# Fitting a minibinder to an archaeal pseudouridine synthase

An oily patch with charges around its rim poses a double problem: a binder must cover the grease closely without leaving the polar groups stranded. One such patch lies on a pseudouridine synthase from a Thermoprotei archaeon, the target of this 73-residue minibinder. Every structure and binding effect described here came from computation, not experiment.

Target sequence: MKCVEATDSDRDFLRMLLDYNLVPGAGNALDYFDTLELCFSETTAKLRYVKSEWGTIMTIRAGDMHVIPRIPLALTLQRIVPHPKLRVVVADEIADDIPEGGTVFSRHIIEIDSELRAGDEALLVNEHDRLIGVVTLRLSPQEILFFTQGAAGILRERIKKVTK

Starting binder: MKKKLKNLSPEEIEEVKSLIPKEFTEFELDEETEVFKSSFGFAAVKDAKGNVIFFKLVNGKWKVFKKAFPGEQ

In silico complex, binder last:
């Protein structure tokens, strides 16, 4: 990976990209990071990651510029994007049981932002709007609400638990 | 800092105009159009209604690769 400091123009572009990939206003989350670096694959020369002083904040798919938020960005989004926007809400009883890479089942979802679509990245939260992690949806909100059985999404990355 | 079309050089303005497909009649190019250019081969233009056209640099040429028009699903 080769990383270079993002220019002001890069920040403006990324801000706009977040607004369109996630939700209007999401790009303001970038103002909460002091440093941003663009990290490129040495093999393909394509942009792969954006890093901050808190670590990697997003993964970018070069083909379509699809953005996958990482935990530092997701935490910031949870703070600045008002509930229920960008949210998938699961029951408190199962919030700690969903492993990284695991399935989020429709039957466990009690509320979901109706503006989301299948394929979107969203904030998985418990009933108290505490971030669990980043979920990639496989079903739309309508499919989730009407079909209680099914894999609604995959938990891409989760807040790491303190050892119990 | 985003740039507006009116603040670009005449050469840059003509480049932006030439890149917008004529069939995108819903996109309203004017002096207040916002232009976003990254250092990593991606760019975009945004009109006052929130319509966005995204460009990708391919073999030295800018190509449209995505549009995001708020009235479309």

In the starting model, binder strands lay against a target helix bearing Asp10, Asp12, Phe13, Met16 and Tyr20, while a binder loop reached toward the target's Leu38, Phe40 and Leu47. Each round tested swaps in the working design, the best binder up to that point.

## Round 1: K46A

The K46A variant was predicted to bind less readily than the starting design. The binder's Lys46, on its second strand, had only grazed target Tyr20, and alanine made no steady contact. Binder Gly50 and Val52 also lost hold of Tyr20, although Lys66 gained it, so the lysine may have mattered indirectly.

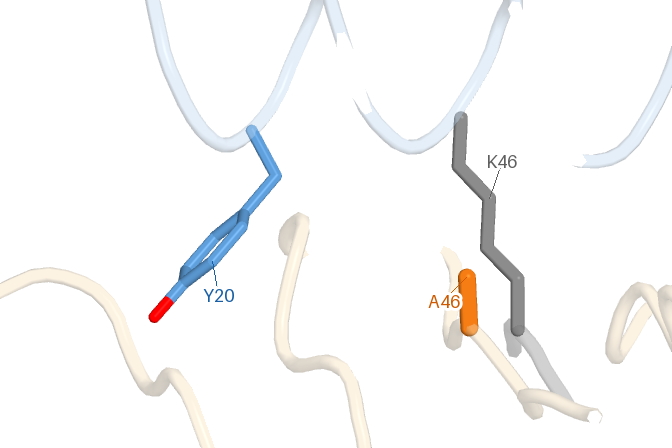
K46A beside target Tyr20, with the old side chain gray, the new one orange and target residues blue. Here and below, any dashes link polar atoms that lie close in one sampled model; the description keeps to bonds found in a majority of the models.

## Round 2: F40K

Swapped into the working design, F40K severely impaired predicted binding. The binder's loop residue Phe40 had nestled among target Asp10, Phe13, Leu38, Phe40, Leu47 and Met65. With lysine, the model found no reliable placement, probably because a charge is costly to bury in such greasy surroundings.

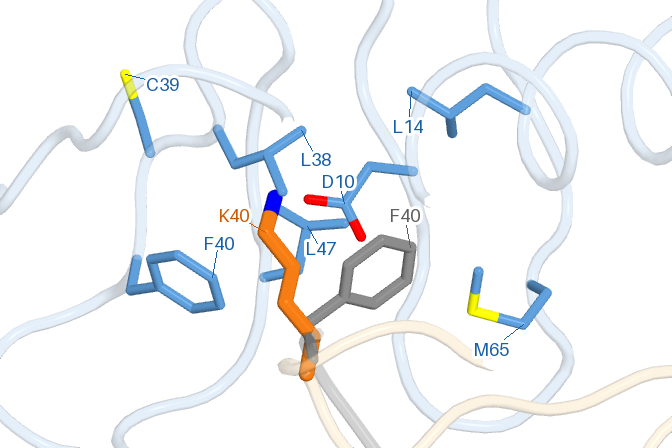
F40K laid onto the earlier design's pose, near target Asp10, Leu38, Phe40 and Leu47.

## Round 3: S39F

Binding was modelled for S39F, which hurt it badly. In the same binder loop, Ser39 had hydrogen-bonded to target Asp10 through both backbone and side chain. Phenylalanine adds bulk and has no hydroxyl to offer a carboxylate, which may explain why no convincing complex emerged.

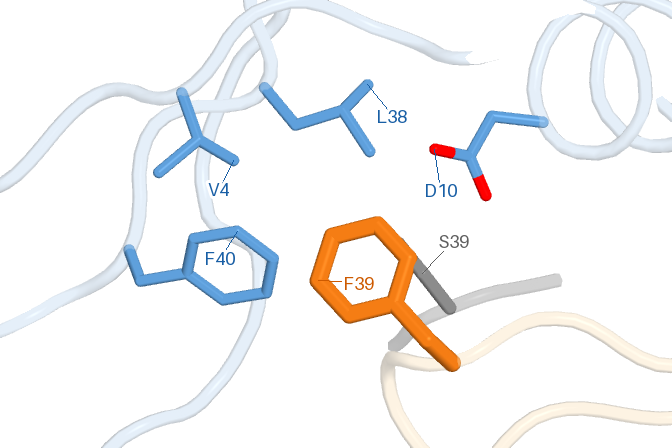
S39F with target Val4, Asp10, Leu38 and Phe40.

## Round 4: F42Y/K56E

Next came F42Y/K56E, and predicted binding was enhanced. On the binder's second strand, Tyr42 kept the old ring's contacts with target Phe13 and Met65. On the third, Lys56 had merely brushed target Gly63, whereas Glu56 formed a salt bridge with target Lys46. Binder Phe54 also reached target Leu17.

The new charge pairing is an appealing explanation, but neither swap was tested alone. Both entered the working design.

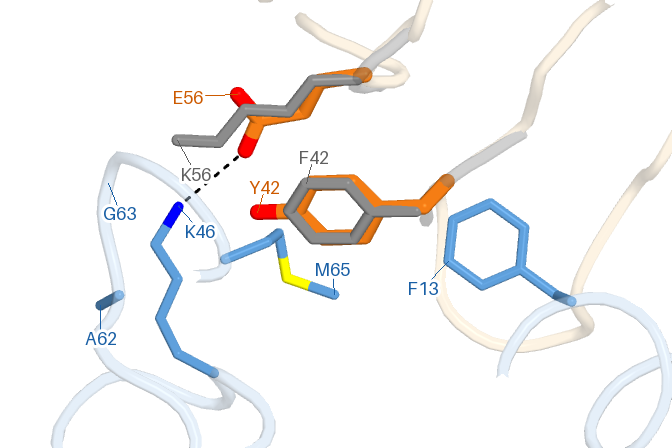
F42Y/K56E with target Phe13, Lys46, Gly63 and Met65.

## Round 5: S39Y/V52R

For predicted binding, S39Y/V52R was highly detrimental, and the binder had no trustworthy pose. Tyrosine replaced the compact serine at target Asp10, while arginine put a charge where third-strand Val52 had rested on target Tyr20. Either could have been responsible.

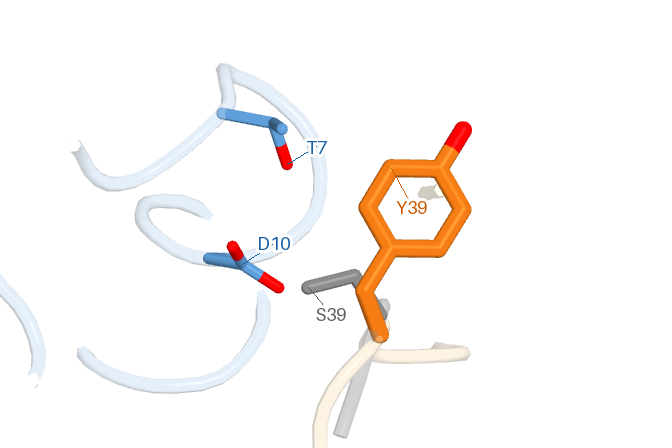
The S39Y swap with target Thr7 and Asp10.

## Round 6: M1S/F54Y

The M1S/F54Y variant was expected to bind less readily than the working design. Binder Met1 had made a backbone hydrogen bond to target Ser9, while Ser1 only skimmed target Asp12. On the third strand, Tyr54 retained the phenylalanine's contacts with target Phe13, Met16 and Leu17 but lost Tyr20. A hydroxyl may fit poorly there, though the two swaps were not separated.

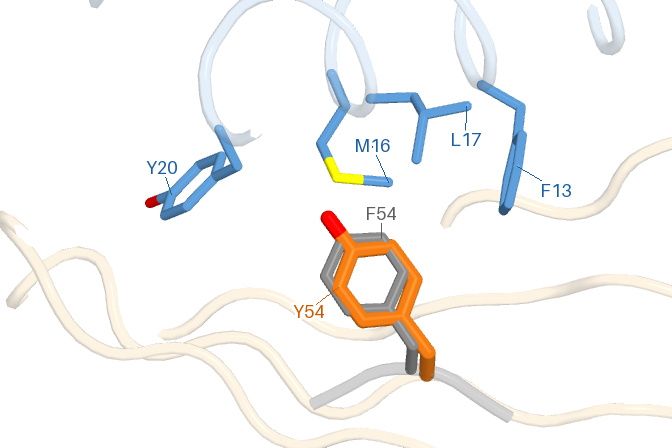
The F54Y swap against target Phe13, Met16, Leu17 and Tyr20.

## Round 7: A44P/F54S

Introducing A44P/F54S sharply weakened computed binding, leaving no dependable pose. Binder Ala44 had touched target Met16 from the second strand, a setting where proline tends to disrupt backbone pairing. Serine, meanwhile, removed the Phe54 ring that had spanned the target helix. Both are plausible causes.

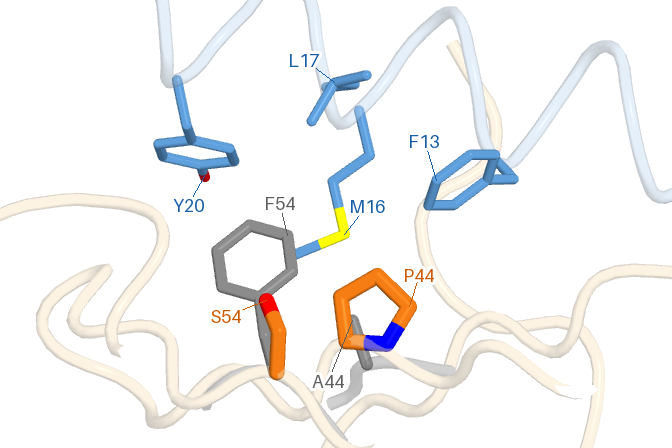
A44P/F54S with target Phe13, Met16, Leu17 and Tyr20.

## Round 8: F36H/V52T

The model evaluated F36H/V52T, which hurt binding greatly. The binder's first-strand Phe36 had covered target Asp12, Phe13 and Met16, but histidine kept only Met16. Thr52 lost valine's steady contact with target Tyr20. Both swaps roughly preserved shape while adding polarity, suggesting that this helix face prefers hydrocarbon.

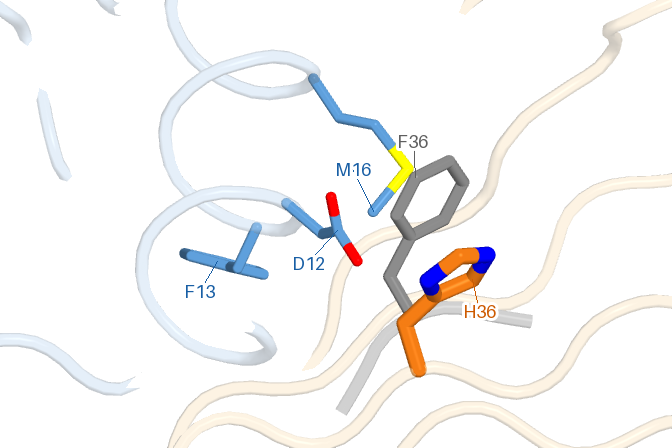
The F36H swap with target Asp12, Phe13 and Met16.

## Round 9: F40L

With F40L, predicted binding was greatly diminished. Leucine still touched target Asp10, Leu38 and Phe40 and picked up Val4, but it lost Phe13 and Leu47. Binder Phe36 slipped off target Phe13 too. Being hydrophobic was apparently not enough in a pocket that had held a broad, flat ring.

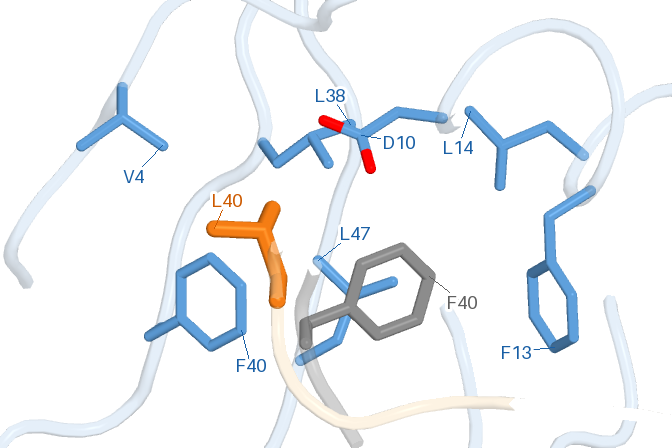
F40L among target Val4, Asp10, Phe13, Leu38, Phe40 and Leu47.

## Round 10: S39I

In the calculations, S39I was very damaging to binding. Serine's hydrogen bonds to target Asp10 disappeared, and isoleucine made only glancing contact with target Thr7 and Asp10. Like the aromatic rings tried here, it was probably too bulky and too poor a partner for the carboxylate.

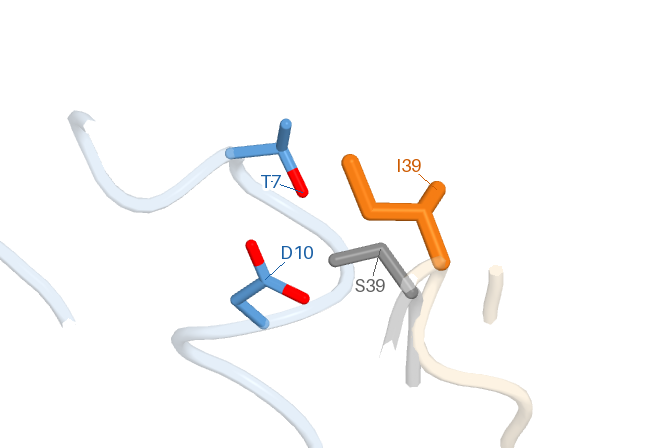
S39I beside target Thr7 and Asp10.

## Round 11: V52L

The V52L variant was predicted to bind more readily than the working design. Valine had leaned on target Tyr20, and the longer leucine kept that contact while reaching target Met16. The extra nonpolar coverage seems to have outweighed a lost hydrogen bond between binder Met1 and target Ser9. Leu52 was carried forward.

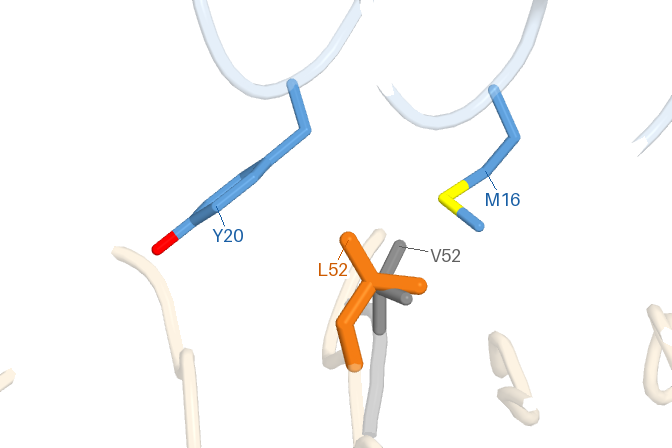
V52L against target Met16 and Tyr20.

## Round 12: F36M

Placed in the updated working design, F36M impaired modelled binding. Methionine held on to target Phe13 and Met16 but gave up Asp12. Like histidine earlier, it covered less of the helix than phenylalanine, so the breadth of the ring probably mattered.

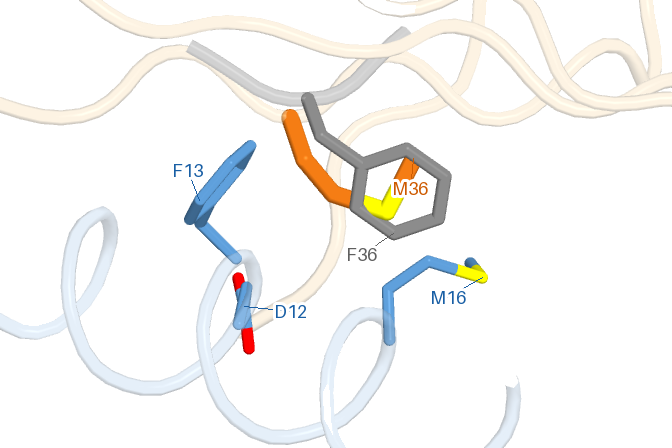
F36M with target Asp12, Phe13 and Met16.

## Round 13: A44W/E56Q

Binding was computed for A44W/E56Q, and it suffered heavily, with no credible pose. Binder Ala44 had sat just within reach of target Phe13 and Met16, perhaps leaving too little room for tryptophan. Glutamine removed the charge behind Glu56's salt bridge to target Lys46. The blame could not be divided.

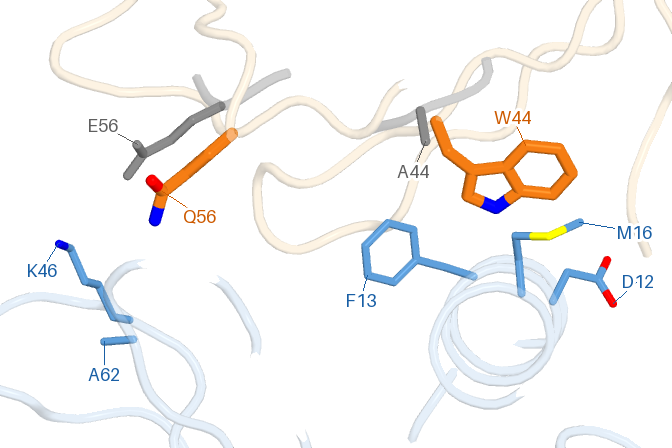
A44W/E56Q with target Phe13, Met16 and Lys46.

## Round 14: F40L

F40L was examined again, now alongside Leu52, and predicted binding fell steeply. This time leucine touched target Leu38, Phe40 and Leu47 but missed Asp10 and Phe13. Binder Tyr42 gained a hydrogen bond to the backbone of target Leu47, while Phe54 lost target Phe13. In both attempts, leucine seemed unable to span the pocket.

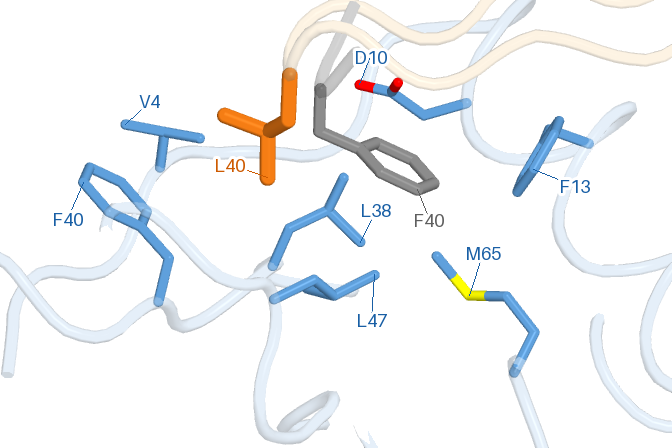
F40L among target Asp10, Phe13, Leu38, Phe40 and Leu47.

## Round 15: S39Y/F40L

For expected binding, S39Y/F40L was strongly detrimental, and no reliable complex formed in the model. The binder loop lost both the serine that had bonded to target Asp10 and the ring that had filled the adjoining pocket. F40L had been costly alone, so tyrosine's share was unclear.

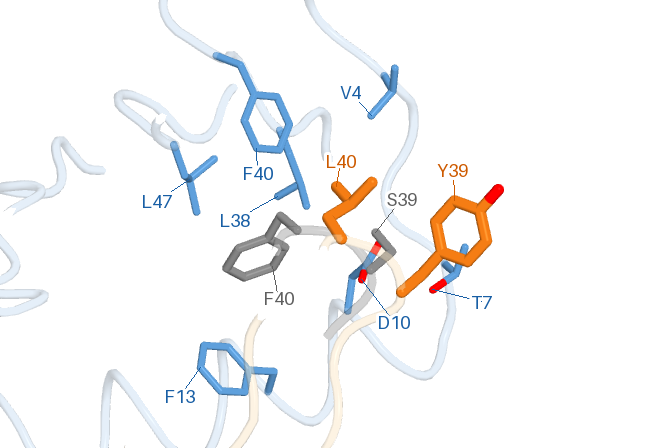
S39Y/F40L with target Asp10, Phe13, Leu38, Phe40 and Leu47.

## Round 16: F40Y

The F40Y variant was predicted to bind about as readily as the working design. Tyrosine kept target Asp10, Leu38, Phe40 and Leu47, losing only Phe13. An aromatic ring apparently preserved enough of the fit, but with no clear gain, the binder kept Phe40.

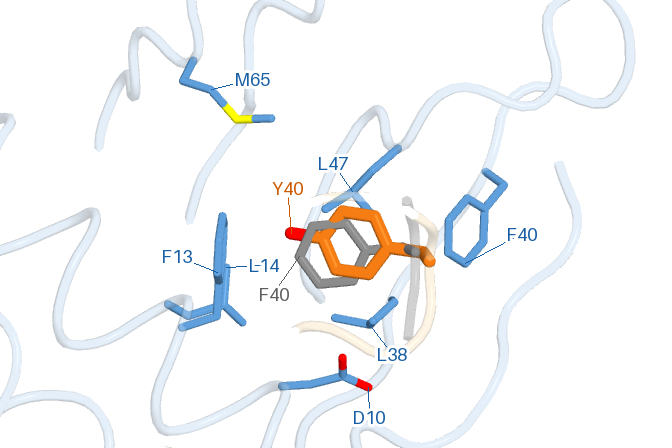
F40Y among target Asp10, Phe13, Leu38, Phe40 and Leu47.

## What this target wants

The best design carried F42Y/V52L/K56E. It was predicted to bind far better than the start, with a confidently modelled interface.

Final binder: MKKKLKNLSPEEIEEVKSLIPKEFTEFELDEETEVFKSSFGYAAVKDAKGNLIFFELVNGKWKVFKKAFPGEQ

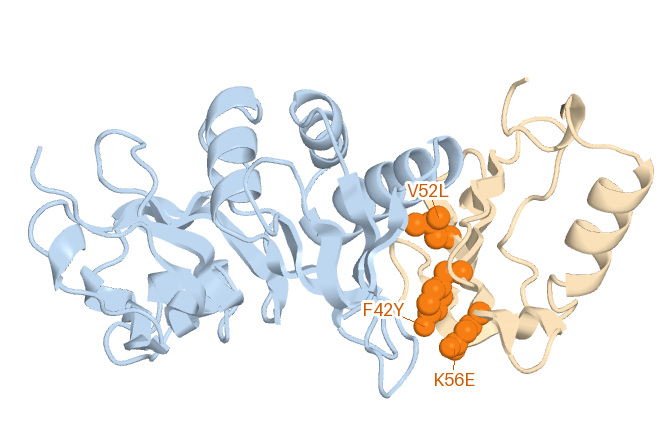
The final complex, with the target pale blue, the binder pale orange and side chains that differ from the start as orange spheres.

The predictions favor a small hydrogen-bonding residue followed by an aromatic one in the binder's loop. Ser39 pairs with target Asp10, and phenylalanine or tyrosine at position 40 fills the pocket formed by target Leu38, Phe40 and Leu47. Bulk at 39 is best avoided, as are lysine and leucine at 40.

Along the target helix, from Phe13 to Tyr20, the models favor broad nonpolar coverage by binder Phe36, Leu52 and Phe54. Every variant with a more polar residue at these positions fared worse, though always with a second swap present. Ala44 is probably best left alone, with the same caveat, and the binder's Lys46 was preferred to alanine.

Toward the edge, binder Tyr42 and Phe65 cover target Met65, and Glu56 answers target Lys46 with an opposite charge. Tyr42 and Glu56 improved the prediction as a pair and are best kept together.